The target is a MarR family transcriptional regulator from a Paracoccaceae bacterium.

Target sequence: MTEYNLSNFLPYQVSALAGKLSRELEKRYNLDHHLTVPEWRVLFHLSQSGIIKMNKLLIKVDLHKSRVSRACKRLENSGLINRENNPADKRETFLSLTGEGKKLMSELKPIAVQYNEKLIQLLGSEGPAFTKGLKVLLESEEP

Starting nanobody, numbered sequentially along its chain: EVQLVESGGGLVQAGGSLRLSCVASGIILEDHQIAWYRQPPGNERDWVATILESRTNYADSVKGRFTVSRDNAKNTLYLQMNSLEPEDTATYYCWDYDDDIWGQGTLVTVSS

Modelled complex:
Amino acid sequence: MTEYNLSNFLPYQVSALAGKLSRELEKRYNLDHHLTVPEWRVLFHLSQSGIIKMNKLLIKVDLHKSRVSRACKRLENSGLINRENNPADKRETFLSLTGEGKKLMSELKPIAVQYNEKLIQLLGSEGPAFTKGLKVLLESEEP
Amino acid sequence: EVQLVESGGGLVQAGGSLRLSCVASGIILEDHQIAWYRQPPGNERDWVATILESRTNYADSVKGRFTVSRDNAKNTLYLQMNSLEPEDTATYYCWDYDDDIWGQGTLVTVSS
């Protein structure tokens, strides 16, 4: 085995895999829904807790802040999320799903679950080791 | 170390009430987004309620019957459950969205 090349370099491999999985998931929800990746991620986070502060959402979604902010504006304009200012601090805003946003997420959740199940099936007996390895790297405090 | 401990579960007849508690350590609860979830027997965990500062949000299935609240002095989150139905039978968890930490859960059984 070659000591070093891109096909054996974990940061490159992980980046390439993340891109591949994201594109495959995007294809599935875009057959009927026409969502961008930032829009999908915003909706996913909101479906997890019902309401989120904008500044925390910007941190939790692993994308450039400008892409996330524009996605939130598009989702608000489409009637899928609500935006409310904090009365005590108008620079602080809260986001939540509208009724239509909740309805959309009820349609999207099965798509995401089925794709995740496909990935688990593809991994087969390697799945537990793969998941454990991901957890080790994700939980590391190193940048 | 962040830790969440739920309590207050038990057996109750339909139509009854329970109040669940979630005591937090290692964080200031007021600064975090904490949600209540439940897992009915043999099913996935479902979101129930969230409190964020003074705002509350509820799943449609519990709206009007359940109330989430927080006591900052005790660093404790509460879930007041009224008009309980057998379908509310589940293990109830609190979840820290910011740290992705779950409590161990407290079992609620509603008998008819």
């Amino acid at each position: 085995m070659t000591e070093y090349n891109l096909s054996n370099f974990l940061p490159y491999q992980v980046s390439a895999l993340a891109g591949k999985l994201s594109r495959e998931l995007e294809k599935r929800y875009n057959l009927d829904h026409h969502l961008t990746v930032p829009e999908w991620r915003v909706l996913f986070h909101l479906s997890q807790s019902g309401i989120i502060k904008m500044n925390k959402l910007l941190i939790k979604v692993d994308l450039h802040k400008s892409r996330v902010s524009r996605a939130c504006k598009r989702l608000e304009n489409s009637g899928l999320i609500n935006r409310e200012n904090n009365p005590a601090d108008k620079r602080e805003t809260f986001l939540s799903l509208t009724g239509e946003g909740k309805k959309l997420m009820s349609e999207l959740k099965p798509i995401a679950v089925q794709y995740n199940e496909k990935l688990i099936q593809l991994l087969g007996s390697e799945g537990p080791a793969f998941t454990k390895g991901l957890k080790v790297l994700l939980e590391s405090e190193e940048p | 170390e962040v830790q969440l401990v739920e309590s207050g579960g038990g057996l109750v007849q339909a139509g009854g009430s329970l109040r669940l508690s979630c005591v937090a350590s290692g964080i200031i609860l007021e600064d975090h987004q904490i949600a209540w979830y439940r897992q009915p027997p043999g099913n996935e965990r479902d979101w129930v309620a969230t409190i964020l500062e003074s705002r509350t949000n509820y799943a449609d299935s519990v709206k009007g019957r359940f109330t989430v609240s927080r006591d900052n002095a005790k660093n404790t989150l509460y879930l007041q459950m009224n008009s309980l139905e057998p379908e509310d039978t589940a293990t109830y968890y609190c979840w820290d969205y910011d740290d992705d930490i779950w409590g161990q859960g407290t079992l609620v059984t509603v008998s008819s």

All structures and outcomes here are predictions, with no measured affinities behind them.

Problem 1. Binder Q33, in CDR1, becomes threonine. How does Q33T compare with the starting design?

Solution. Predicted affinity increases greatly, and this variant becomes the baseline. Glutamine hydrogen-bonds to the backbone of target I51 and K53 and rests against I52 and K56. Threonine keeps the I51 bond and lies against S49 instead. Nearby, binder N57 gains a hydrogen bond to the target's G50 backbone and contact with I51, and binder Y97 reaches S49, while a few other contacts lapse. In this setting, the shorter side chain may let its neighbours settle more favorably around the target loop.

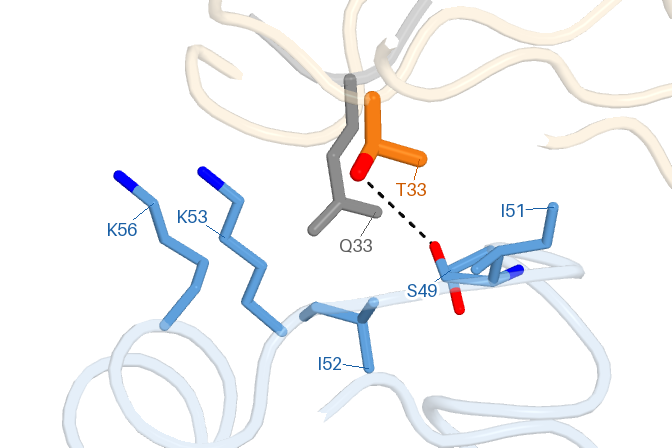
Q33T beside target S49, I51, I52, K53 and K56, with the old side chain in gray, the new one in orange and the target's residues in blue. In every panel, a dashed line is a polar contact in that particular model; the text counts only contacts that most of the models share.

Problem 2. What does E53G, in CDR2, do to the baseline?

Solution. Computed binding hardly moves, so the baseline stays. Binder E53 forms a salt bridge with target K53 and touches F94, but also sits near the like charge of E92. Glycine makes no lasting contact. Losing an attraction and a repulsion together may roughly cancel out.

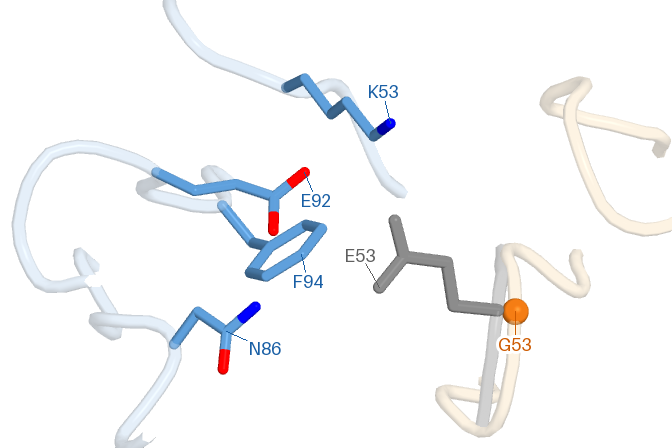
E53G with target K53, N86, E92 and F94.

Problem 3. How does the design fare with L52Y+Y97M, in CDR2 and CDR3?

Solution. The pair is far inferior by the score and is dropped. In the baseline, binder L52 nestles among target I51, I52, K53 and F94. Binder Y97 hydrogen-bonds to H45, lies against S49, I52 and K60, and bonds to K60 through its own backbone. The variant has no reliable placement on the target. Tyrosine might crowd the leucine's site, and methionine cannot replace the hydroxyl, but this trial cannot separate the effects.

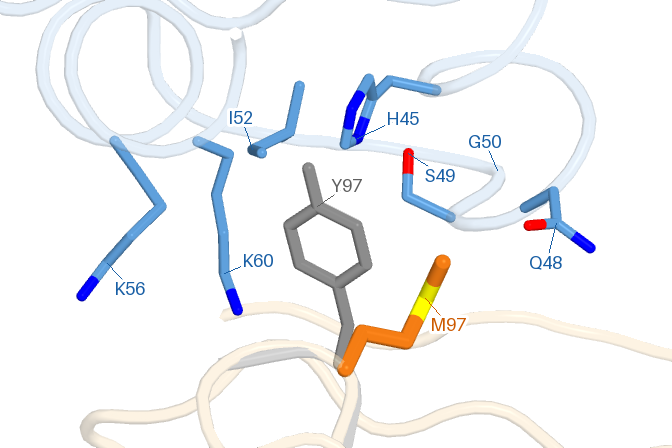
Y97M, with the variant laid onto the earlier pose, near target H45, S49, I52, K56 and K60.

Problem 4. D99N removes a negative charge from CDR3. What follows?

Solution. Predicted affinity is essentially unchanged, and D99 is retained. The aspartate only grazes target K60, and asparagine has no persistent partner. This position seems too peripheral for its charge to matter much.

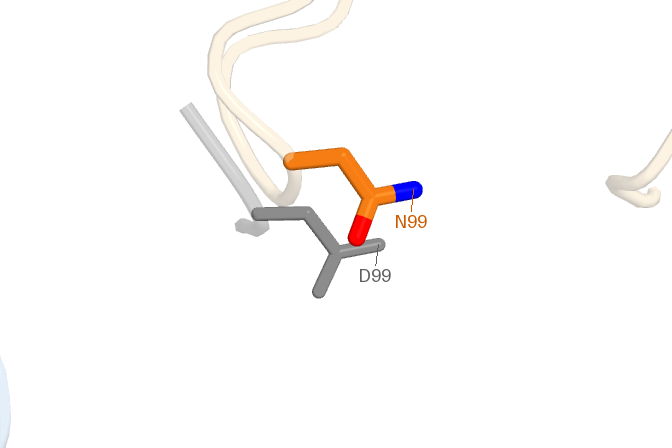
D99N, with no target residue close enough to be drawn.

Problem 5. What is the effect of T33M+W95L, in CDR1 and CDR3?

Solution. Computed binding goes down sharply, and neither mutation is kept. Baseline T33 touches target S49 and bonds to the I51 backbone, while binder W95 leans on Q48. The variant cannot be placed with confidence, so its new contacts are unknown, and this trial alone cannot assign the loss to either mutation.

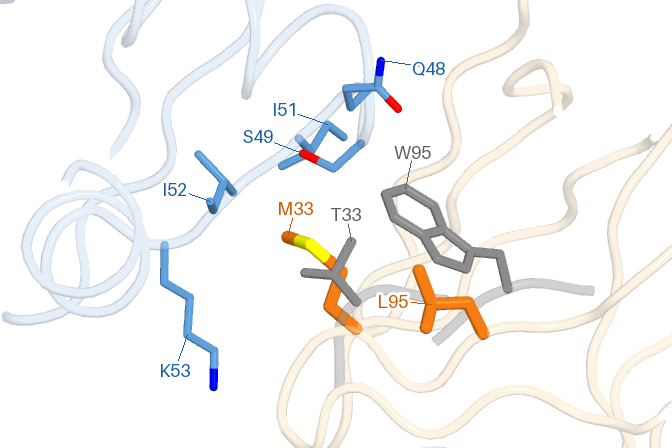
T33M+W95L with target Q48, S49, I51, I52 and K53.

Problem 6. How does E53V, in CDR2, compare with the baseline?

Solution. Predicted affinity decreases greatly, so E53 stays. Valine gives up the salt bridge to target K53, and no dependable binding pose emerges. The missing bridge is an insufficient explanation, since glycine lacks it too and is tolerated. A branched, nonpolar side chain may strain this CDR2 turn or sit poorly between the target's charged K53 and E92.

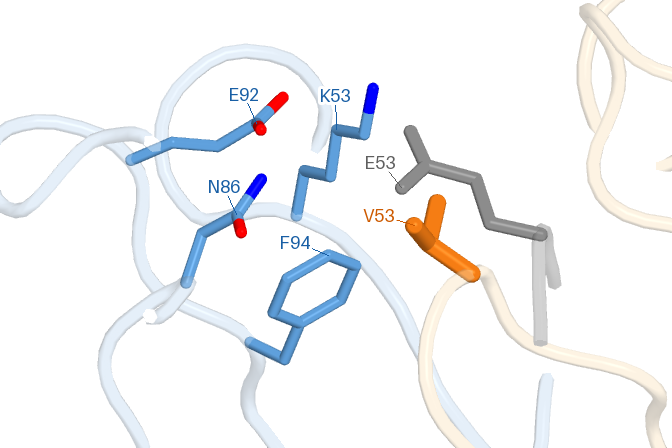
E53V, with the variant laid onto the earlier pose, near target K53, N86, E92 and F94.

Problem 7. What happens when CDR3 receives D98L?

Solution. This variant is much inferior by the score and is set aside. Binder D98 lies against target K56, forms a salt bridge with it, and bonds to K60 through its own backbone. With leucine, the pose becomes uncertain. A hydrophobic side chain is plausibly a poor match for this lysine-rich surface, where a carboxylate offers complementary charge.

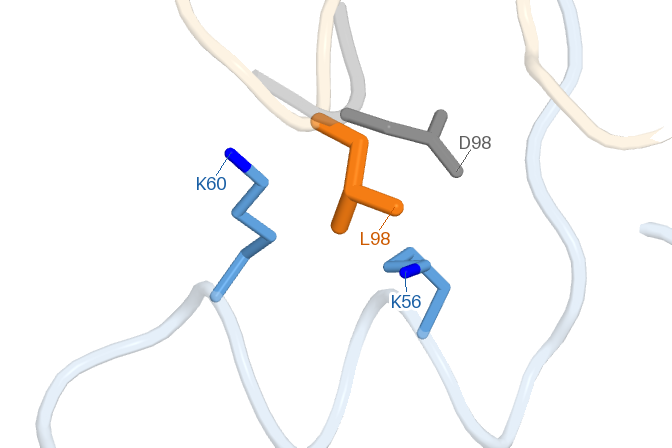
D98L, with the variant laid onto the earlier pose, near target K56 and K60.

Problem 8. What does T33M do on its own?

Solution. Computed binding goes down by a large margin, and T33 remains. Methionine touches target S49 and I52, but the hydrogen bond to the I51 backbone disappears. Binder N57 loses its bond to G50 and binder Y97 leaves S49, although binder W47 and R55 gain contacts. A long side chain with no polar group may disturb the fit around the loop. T33M is thus sufficient for a large loss, which leaves the effect of W95L in trial 5 unknown.

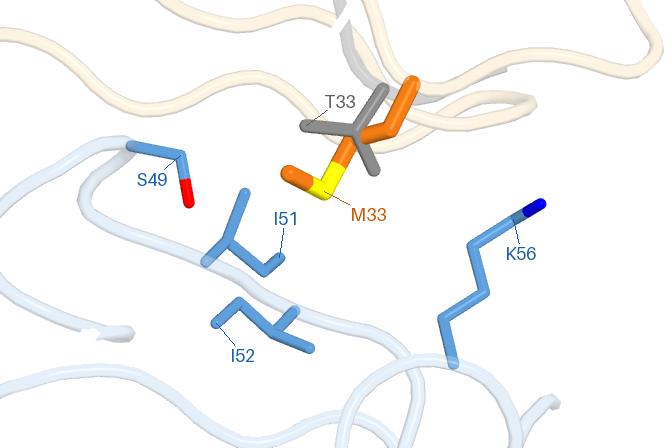
T33M with target S49, I51, I52 and K56.

Problem 9. Y97G removes an aromatic side chain from CDR3. How does the design respond?

Solution. The score is about level, and the baseline is unchanged. Glycine keeps the backbone hydrogen bond to target K60 but gives up the tyrosine's bond to H45 and its packing on S49, I52 and K60. Binder D98 also loses contacts, while binder W95 picks up S49. The contacts do not explain why so much can go at so little cost, but the ring appears dispensable here.

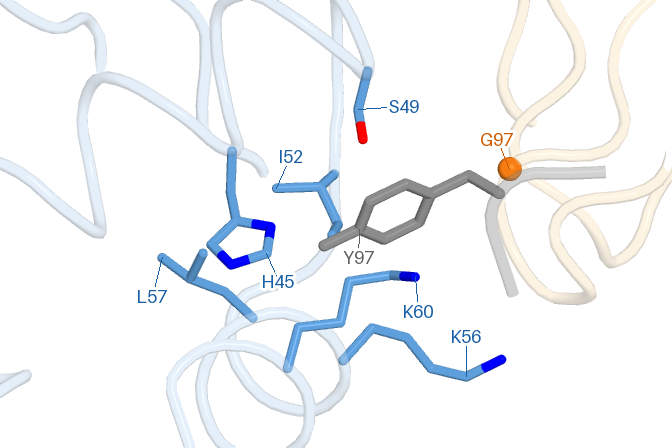
Y97G with target H45, S49, I52, K56, L57 and K60.

Problem 10. What comes of E30D+N57D, in CDR1 and CDR2?

Solution. Predicted affinity increases, and both mutations enter the baseline. Binder position 30 has no stable target contact with either side chain. At position 57, aspartate loses the asparagine's hydrogen bond to the target's G50 backbone, stays against I51 and forms a salt bridge with K102. Binder W95 also gains contact with S49. The new charge pair is a plausible cause, but neither mutation is tested alone.

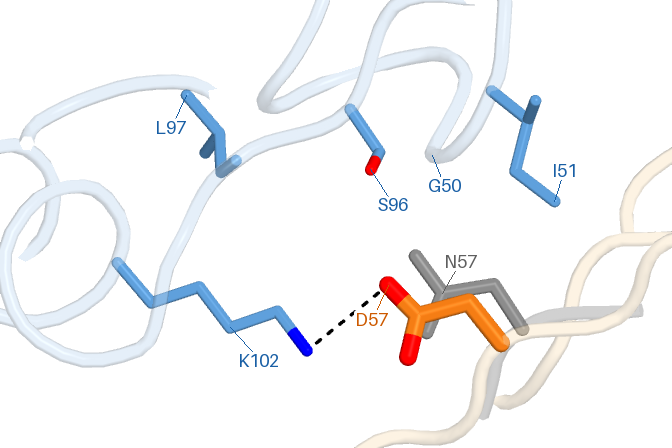
N57D with target G50, I51, S96, L97 and K102.

Problem 11. How does R55Y+Y97R, in CDR2 and CDR3, compare with this baseline?

Solution. A steep decrease in predicted affinity results, and the pair is discarded. Binder R55 forms a salt bridge with target E84, bonds to the N85 backbone and rests on F94, while binder Y97 spans H45, S49, I52 and K60. The variant yields no trustworthy pose. Tyrosine cannot supply the charge that suits E84, and arginine at 97 would bring positive charge near K60. Either or both could be responsible.

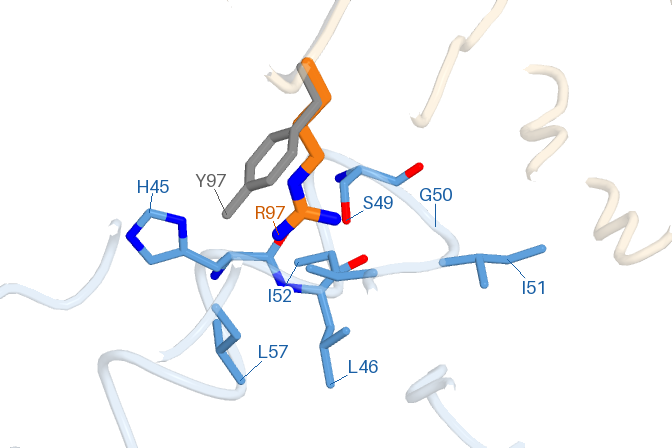
Y97R, with the variant laid onto the earlier pose, near target H45, S49, I51 and I52.

Problem 12. T33Q restores the starting residue in CDR1. What is the outcome?

Solution. Computed binding stays about the same, so T33 is kept. Glutamine preserves the hydrogen bond to the target's I51 backbone but no longer touches S49. Binder T50 and L52 lose some packing, while binder R55 gains contact with I51 and binder D57 bonds to its backbone. The large advantage of threonine in trial 1 therefore seems to depend on context, and the mutations since adopted may compensate for glutamine.

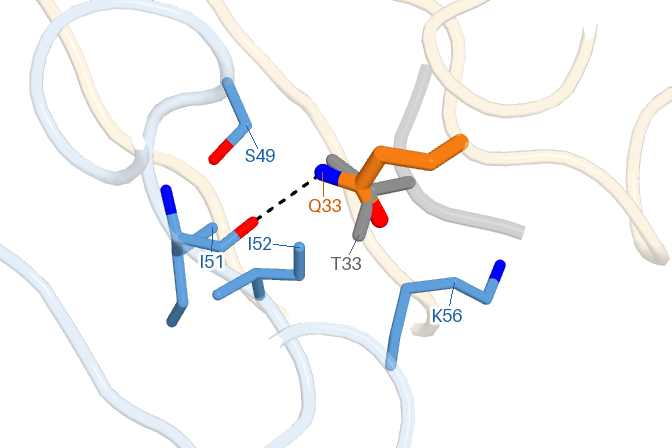
T33Q with target S49, I51, I52 and K56.

Problem 13. T50V exchanges a hydroxyl for a methyl group in CDR2. What is the result?

Solution. Predicted affinity holds roughly steady, and the mutation is not adopted. Valine covers target S49, G50 and I51 as threonine does, but cannot hydrogen-bond to the S49 backbone. Binder W47 makes such a bond instead, and binder D57 loses its packing on I51. Shape may matter more than the hydroxyl here, particularly when a neighbour can satisfy the backbone.

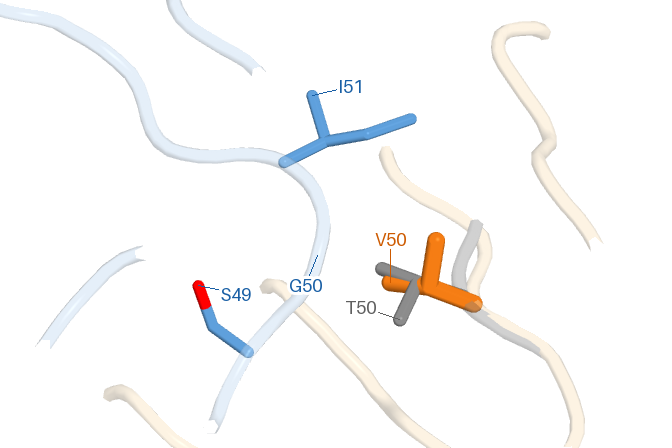
T50V with target S49, G50 and I51.

Problem 14. How does W95S, at the base of CDR3, affect the design?

Solution. The variant is superior by the score and becomes the baseline. Tryptophan lies against target Q48 and S49, whereas serine makes no sustained contact. Binder W47 now packs on both, and framework D46 gains a salt bridge with target K109. Binder T33 loses its bond to I51, and binder T50 sheds some packing. Removing the bulky ring may let the framework approach more closely, outweighing those losses.

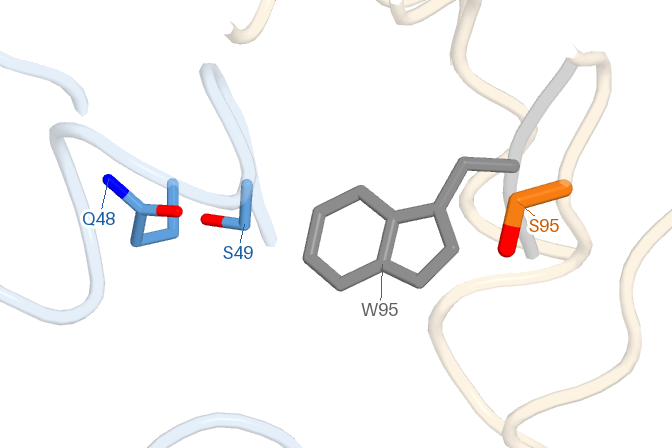
W95S with target Q48 and S49.

Problem 15. What does I28T, in CDR1, change?

Solution. There is no appreciable change in computed binding, and I28 stays. Neither side chain engages the target consistently, which fits a position outside the interface. Binder T50 loses contact with target I51, apparently at little cost.

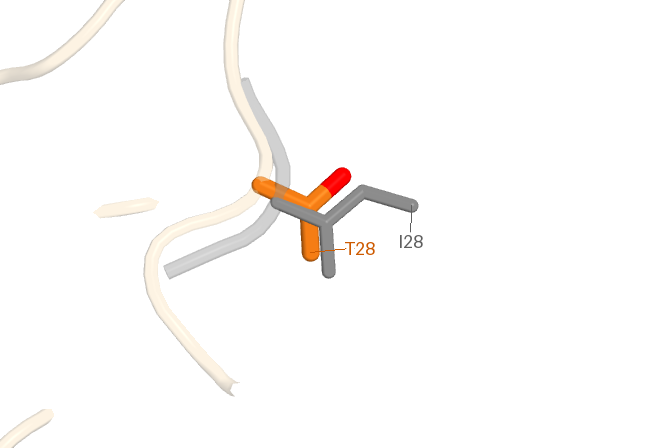
I28T, with no target residue close enough to be drawn.

The best design overall comes from trial 14 and carries E30D+Q33T+N57D+W95S. Its predicted affinity is far higher than the starting design's, and its interface is modelled with confidence.

Final sequence: EVQLVESGGGLVQAGGSLRLSCVASGIILDDHTIAWYRQPPGNERDWVATILESRTDYADSVKGRFTVSRDNAKNTLYLQMNSLEPEDTATYYCSDYDDDIWGQGTLVTVSS

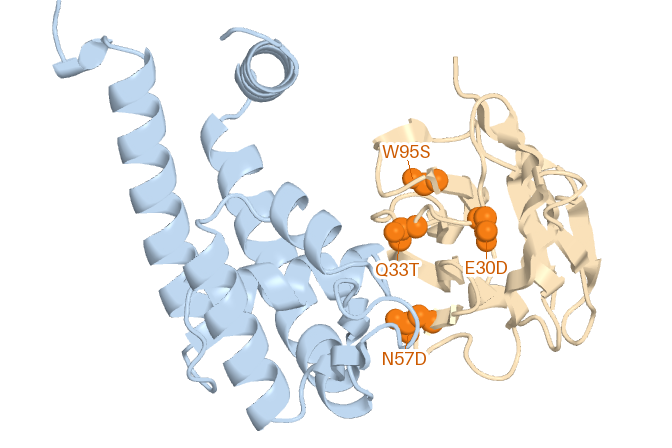
The whole final complex, with the target in pale blue, the binder in pale orange and the side chains that differ from the start as orange spheres.

The predictions favor a binder that wraps the target stretch from Q48 to K53 and covers F94. Binder W47, T50, L52 and T33 supply much of the packing, and Y37, T50 and D57 hydrogen-bond to the target backbone. Position 33 suits a polar side chain, with threonine the most dependable. Position 50 accepts threonine or valine, and small serine is preferred to tryptophan at 95. Y97 reaches target H45 and K60, though glycine is tolerated there.

Around this core, the models favor complementary charge: binder D57 toward target K102, D46 toward K109, D98 beside K56, and R55 toward E84. The individual value of D57, D46, R55 and L52 remains untested, and positions 28 and 99 appear to matter little. The predictions argue against methionine at 33, valine at 53 and leucine at 98, each a nonpolar replacement for a polar residue, and against the combinations L52Y+Y97M and R55Y+Y97R.